The target is a YbaB/EbfC DNA-binding family protein from Allokutzneria.

Target sequence: MFEARIVEFEQLKRDIDEKLEQVQFMTAALASERFQAWSQKRNVQAVVNGNGELLDIIVAKGALRSAHPHLLGPEVVEAVSAARGLAGAENRRRLRNIVPTMVPDDEER

Starting antibody Fv, numbered sequentially along each chain: VH: EVQLVESGGGLVQPGGSLRLSCAASGYTFSDNFINWVRQAPGKGLEWVGWIDTDEGSPTYAADFKRRFTFSLDTSKSTAYLQMNSLRAEDTAVYYCAKEENADSNYLKTIGVWGQGTLVTVSS VL: DIQMTQSPSSLSASVGDRVTITCSASQDISKYLNWYQQKPGKAPKVLIYFASRLQSGVPSRFSGSGSGTDFTLTISSLQPEDFATYYCQQMLTIYFTFGQGTKVEIK

All structures and effects described here come from computational prediction, and none has been measured.

The first candidate carries heavy-chain D103->G, which is predicted to be beneficial for binding the target. In the starting design, the initial baseline, this CDR-H3 aspartate has no lasting contact, and the glycine only grazes target E107. Nearby, heavy-chain Y106 gives up target Q40 and settles against target L86. The gain may come from removing a negative charge near the target's acidic tail, or from letting the loop bend more freely. This candidate becomes the baseline.

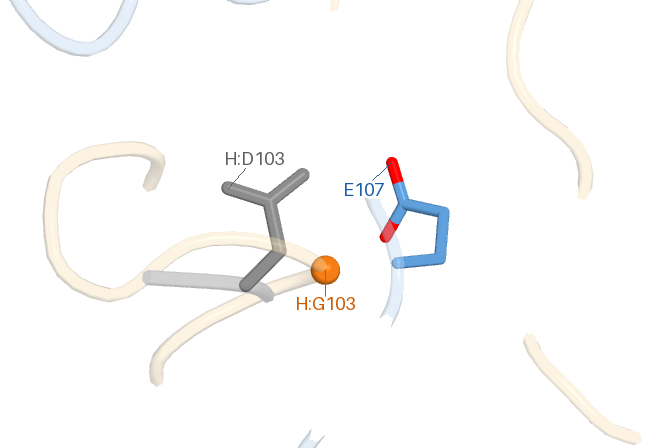
Heavy-chain D103->G near target E107, with the earlier binder overlaid on the new pose; the old side chain is gray, the new residue orange and the target's residues blue. The close-ups each come from a single predicted structure, whose polar contacts are dashed; the text follows the consensus of the predictions, so the two can differ.

Heavy-chain A102->S and light-chain I94->P modify the binder together, and its predicted affinity falls sharply. A102 in CDR-H3 has no stable contact, whereas I94 in CDR-L3 rests against target W38 and R42. The candidate cannot be placed reliably on the target, so its contacts are unknown. Proline could disturb both that nonpolar contact and the loop's shape, although the serine may also contribute. Neither substitution is kept.

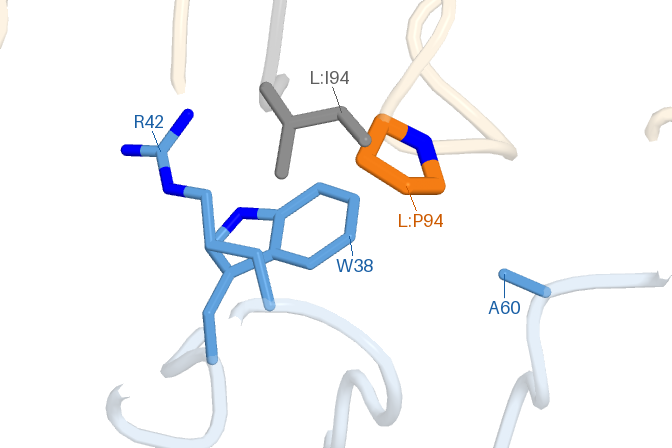
Light-chain I94->P with target W38, R42 and A60.

Heavy-chain K108->Y with light-chain L92->S is expected to weaken the complex greatly. In the baseline, K108 in CDR-H3 brushes target Q40 and R42. L92 in CDR-L3 lies against target Q36, and its backbone hydrogen-bonds to target W38 and Q45. No dependable binding mode emerges for the candidate. Serine could in principle keep those backbone bonds, and a bulky tyrosine might crowd the target's loop, but the two effects cannot be separated. The baseline stands.

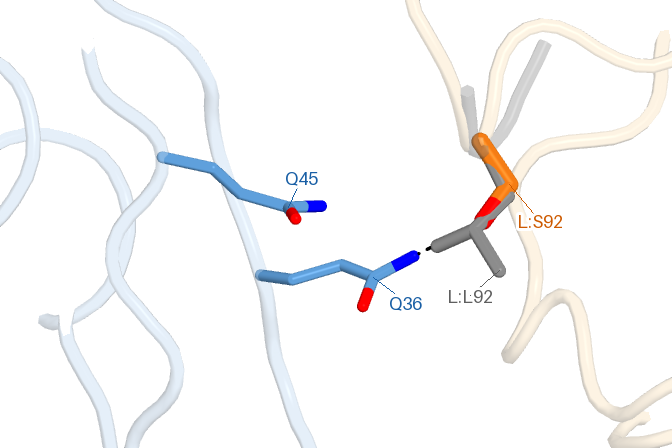
Light-chain L92->S with target Q36 and Q45.

With heavy-chain E99->I, predicted binding deteriorates severely relative to the baseline. This CDR-H3 glutamate forms a salt bridge with R42, in a target loop. Isoleucine offers that arginine neither a countercharge nor a hydrogen bond, and the binder's placement becomes uncertain. Because the substitution is made alone, it points directly to the value of the glutamate, which stays.

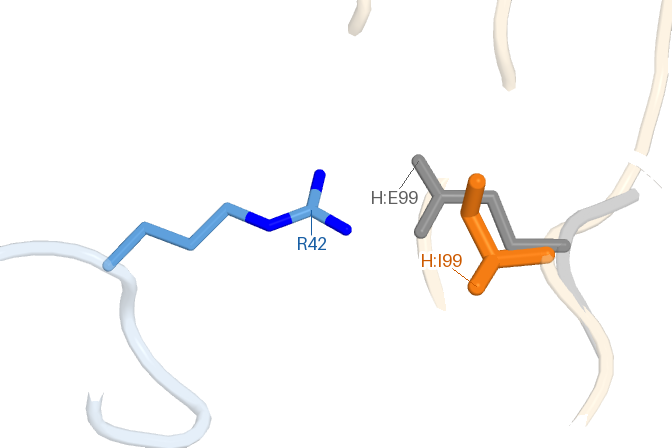
Heavy-chain E99->I, overlaid on the baseline pose, with target R42.

For heavy-chain Y106->T with light-chain T93->K, predicted affinity is essentially unaltered. Y106 in CDR-H3 lies against the target's helical residues A82 and L86, and the smaller threonine retains only L86. Light-chain position 93 in CDR-L3 skims target W38 as either threonine or lysine. The aromatic ring thus appears dispensable in this setting, unless the lysine offsets its loss. With nothing gained, the baseline is retained.

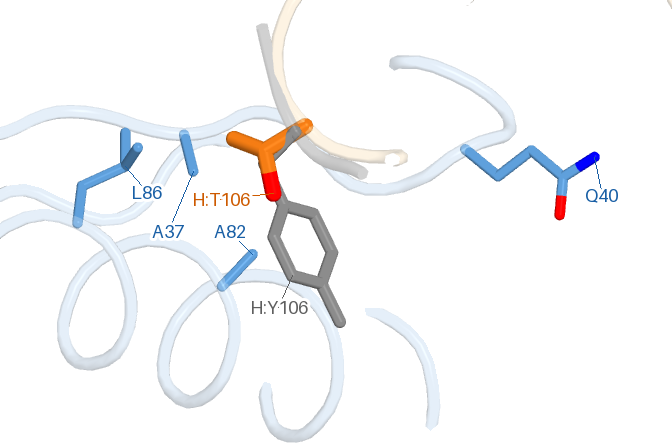
Heavy-chain Y106->T with target A37, Q40, A82 and L86.

Applied to this binder, heavy-chain Y106->H with light-chain S30->R is predicted to be highly detrimental. The pair alters the tyrosine's contact with target A82 and L86 and removes a CDR-L1 serine that hydrogen-bonds to the backbone of target R34. The resulting complex is too uncertain to interpret. Arginine may be too long for the serine's role and would bring positive charge near R34, while histidine may suit the nonpolar helix patch poorly. Both are discarded.

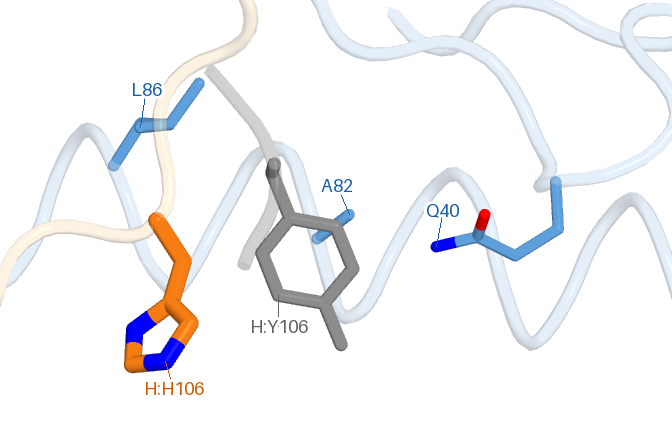
Heavy-chain Y106->H, overlaid on the baseline pose, with target Q40, A82 and L86.

When heavy-chain D54->N is combined with heavy-chain Y106->T, predicted affinity drops steeply. D54 in CDR-H2 forms a salt bridge with target K41, and asparagine preserves its shape but not its charge. The candidate has no well-defined position on the target. Since Y106->T is tolerated in an earlier candidate, the lost charge is the likelier cause, although that earlier pairing also included light-chain T93->K. The baseline is unchanged.

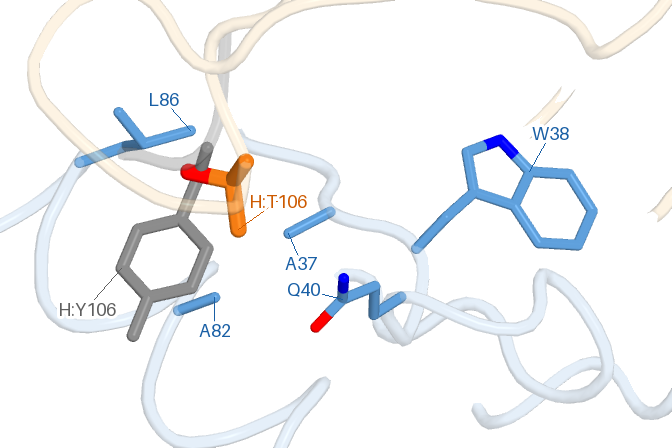
Heavy-chain Y106->T with target A37, W38, Q40, A82 and L86.

Light-chain K31->Y together with light-chain L92->H is expected to strengthen the complex. K31 in CDR-L1 has no persistent partner, but the tyrosine lies against target F35 and hydrogen-bonds to target E33 and R94, reaching both a strand and a helix. H92 keeps the leucine's contact with target Q36, and its backbone now bonds to Q36 and W38 instead of W38 and Q45. Heavy-chain Y106 also shifts from target L86 toward Q40 and E78, hydrogen-bonding to the latter.

The new tyrosine is a plausible source of the gain, since its ring and hydroxyl suit a patch that is both aromatic and charged, but it is not tested alone. Both substitutions enter the baseline.

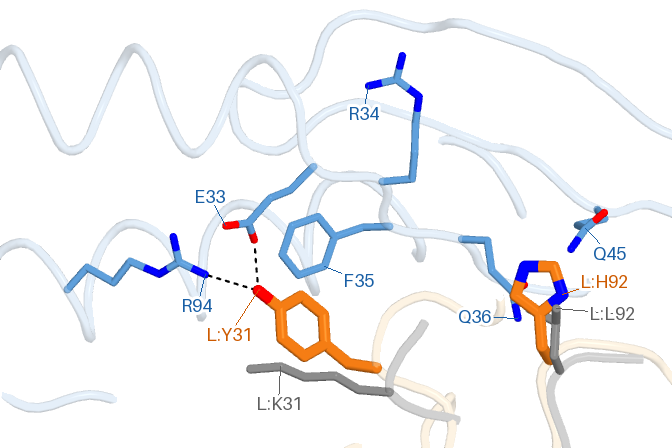
Light-chain L92->H and K31->Y with target E33, R34, F35, Q36, Q45 and R94.

With light-chain Y32->Q and light-chain H92->S, predicted binding improves over that baseline. Q32 in CDR-L1 preserves the tyrosine's hydrogen bond to the backbone of target Q36, while giving up the ring's contacts with Q36 and L86. S92 hydrogen-bonds to Q36, and its backbone engages target W38 and Q45. Light-chain S30 also comes to rest against Q36.

Smaller polar side chains may fit more comfortably around this target strand. Serine at light-chain 92 is evidently acceptable here, which casts suspicion on heavy-chain K108->Y in the earlier pairing, though the surroundings have since changed. Both substitutions are carried forward.

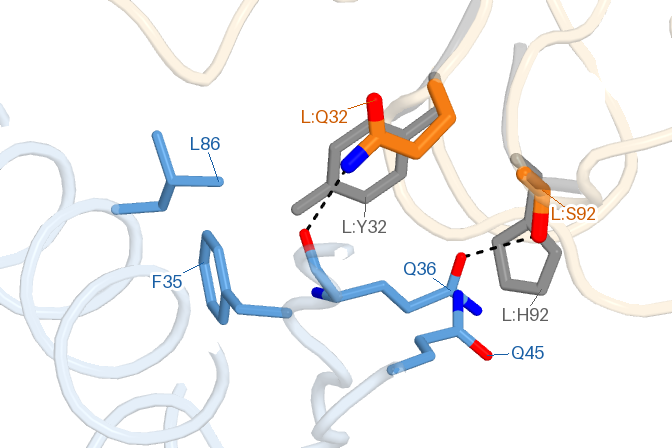
Light-chain H92->S and Y32->Q with target F35, Q36, Q45 and L86.

For heavy-chain E99->N with light-chain T93->Y, predicted affinity is badly compromised. Asparagine cannot reproduce the glutamate's salt bridge to target R42, and tyrosine adds bulk where threonine just reaches target W38. No trustworthy arrangement of the complex is found. The tyrosine may play a part, but the result agrees with E99->I and suggests that polarity without negative charge is insufficient. Neither is adopted.

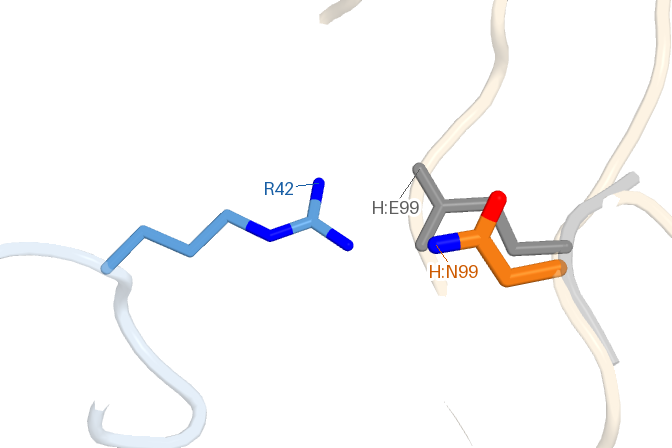
Heavy-chain E99->N, overlaid on the baseline pose, with target R42.

Heavy-chain Y106->N with light-chain S30->I is predicted to be detrimental to binding. In the current baseline, Y106 contacts target Q40, E78 and A82 and hydrogen-bonds to E78, whereas asparagine makes only glancing contact with W38 and A82. Isoleucine lies against target R34 and Q36 but lacks the serine's hydrogen bond to the R34 backbone.

Hydrogen bonds from the heavy-chain N105 backbone to target Q40 and from light-chain Y31 to target R94 also disappear. Light-chain Q32 gains contact with Q36, but the added packing apparently does not repay these losses. The baseline is kept.

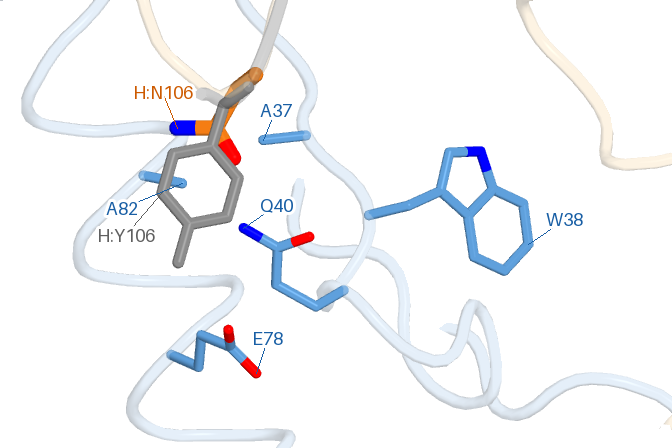
Heavy-chain Y106->N with target A37, W38, Q40, E78 and A82.

Introducing heavy-chain E99->R and heavy-chain L107->M makes predicted affinity plunge. Arginine puts a positive charge where glutamate pairs with target R42, and methionine replaces a CDR-H3 leucine that sits against target L86. The candidate's docking is unreliable. Methionine is a conservative replacement, so charge reversal is the more likely explanation, in line with the other substitutions of E99. Both are set aside.

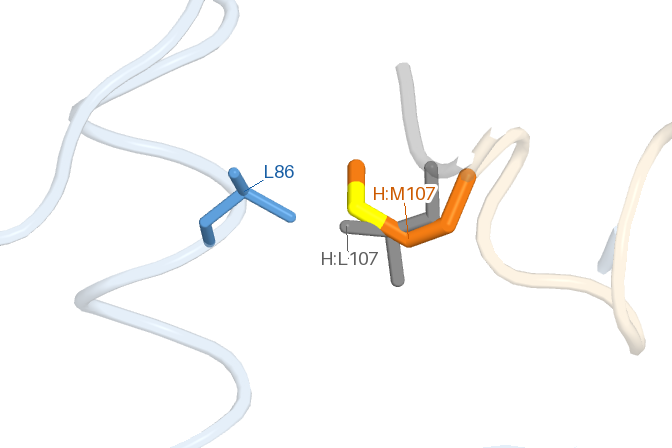
Heavy-chain L107->M, overlaid on the baseline pose, with target L86.

Heavy-chain S104->I with light-chain S92->R is expected to weaken the complex substantially. Position 104 in CDR-H3 trades a faint contact with target L86 for packing against target R109. R92 keeps the serine's hydrogen-bonding partners, lies against target Q36 and adds a bond to Q45.

These local contacts look favorable, and heavy-chain F33 also gains contact with target K41. However, heavy-chain E55 loses its salt bridge to K41, and heavy-chain N105 and Y106 lose their hydrogen bonds to target Q40 and E78. The larger side chains may shift the binder enough to loosen the heavy chain's hold. The baseline remains.

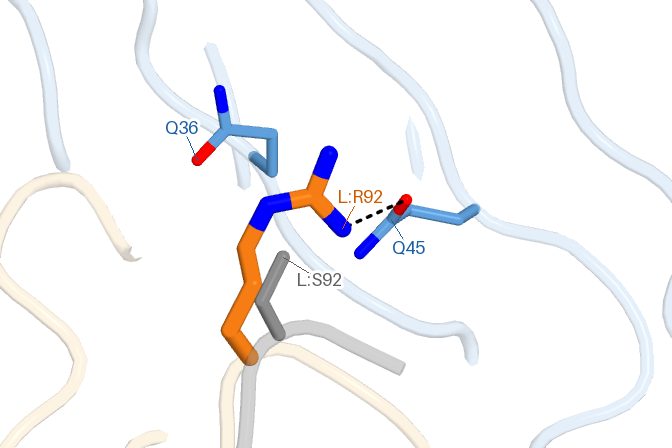
Light-chain S92->R with target Q36 and Q45.

With heavy-chain K108->S and light-chain I94->V, predicted binding deteriorates. K108 hydrogen-bonds to target Q40 in this baseline, while the short serine merely grazes target R42. Valine retains the isoleucine's contacts with target W38 and R42. The lost hydrogen bond is the more visible explanation, although valine's smaller surface could also matter. Neither substitution is retained.

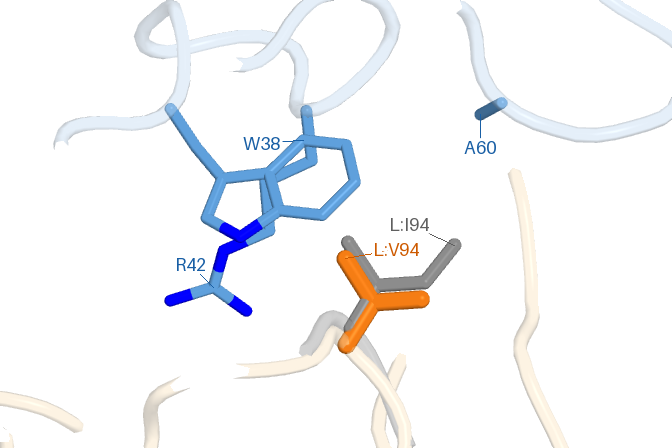
Light-chain I94->V with target W38, R42 and A60.

For light-chain D28->R with light-chain Y95->P, predicted affinity is severely compromised. In CDR-L1, D28 lightly touches target R34 and Q36, and the arginine only brushes target S32. In CDR-L3, Y95 has a marginal contact with target K61 that proline lacks. Such small local changes do not explain the size of the effect.

Farther away, heavy-chain F33 and Y106 gain contacts with target K41 and L86, respectively, but Y106 leaves target Q40. Heavy-chain E55 loses its salt bridge to K41, and heavy-chain K108 comes close to the like-charged target R42. Proline may reshape CDR-L3, or the charge reversal may displace the binder. The baseline stands.

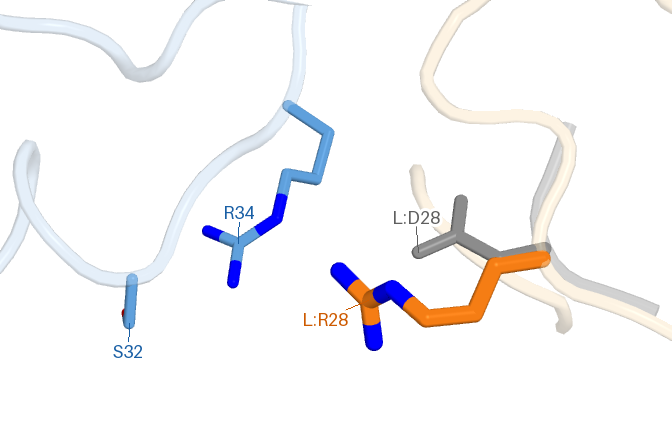
Light-chain D28->R with target S32 and R34.

The best design overall is therefore the ninth candidate, which combines heavy-chain D103->G with light-chain K31->Y, Y32->Q and L92->S, the last reached by way of histidine. It is predicted to bind far better than the starting design, and its interface is modelled with confidence.

Final sequence: VH: EVQLVESGGGLVQPGGSLRLSCAASGYTFSDNFINWVRQAPGKGLEWVGWIDTDEGSPTYAADFKRRFTFSLDTSKSTAYLQMNSLRAEDTAVYYCAKEENAGSNYLKTIGVWGQGTLVTVSS VL: DIQMTQSPSSLSASVGDRVTITCSASQDISYQLNWYQQKPGKAPKVLIYFASRLQSGVPSRFSGSGSGTDFTLTISSLQPEDFATYYCQQMSTIYFTFGQGTKVEIK

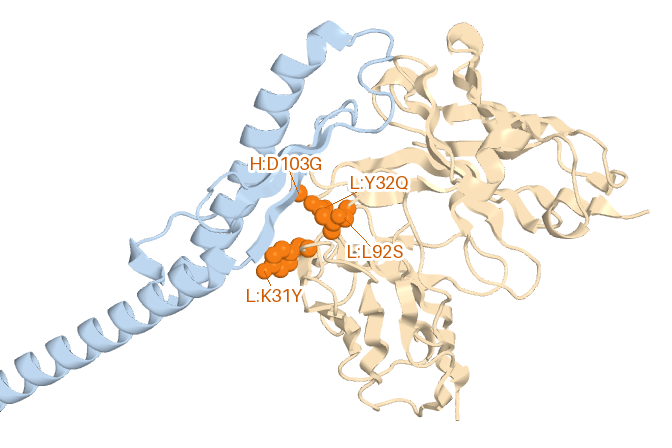
The whole final complex, with the target in pale blue, the binder in pale orange and the side chains that differ from the start as orange spheres.

For this target, the predictions favor acidic side chains facing the loop that bears K41 and R42. Heavy-chain D52, D54 and E55 pair with K41, and heavy-chain E99, the best-supported requirement, pairs with R42. Heavy-chain F33 and W50 and light-chain I94 provide nonpolar surfaces around R42, with I94 also meeting target W38. Heavy-chain K108 and the N105 backbone hydrogen-bond to target Q40.

Along the target strand from R34 to W38, the predictions favor modestly sized polar residues, namely light-chain S30, Q32 and S92, with a tyrosine at light-chain 31 reaching target E33, F35 and R94. On the helical surface, heavy-chain Y106 meets target E78 and A82, although threonine is tolerated there in one setting. The hydrophobic heavy-chain L107 and light-chain F50 cover target L86, and light-chain R53 pairs with target E90 despite lying near the like-charged R93. At heavy-chain 103, glycine is preferred to aspartate.

Above all, the predictions argue against removing or reversing the negative charges that face target K41 and R42. They also disfavor proline in CDR-L3, arginine at light-chain 28, 30 or 92, and replacing heavy-chain K108, though these warnings come from paired substitutions and are less certain. An added local contact is unlikely to help if it costs salt bridges and hydrogen bonds elsewhere in the interface.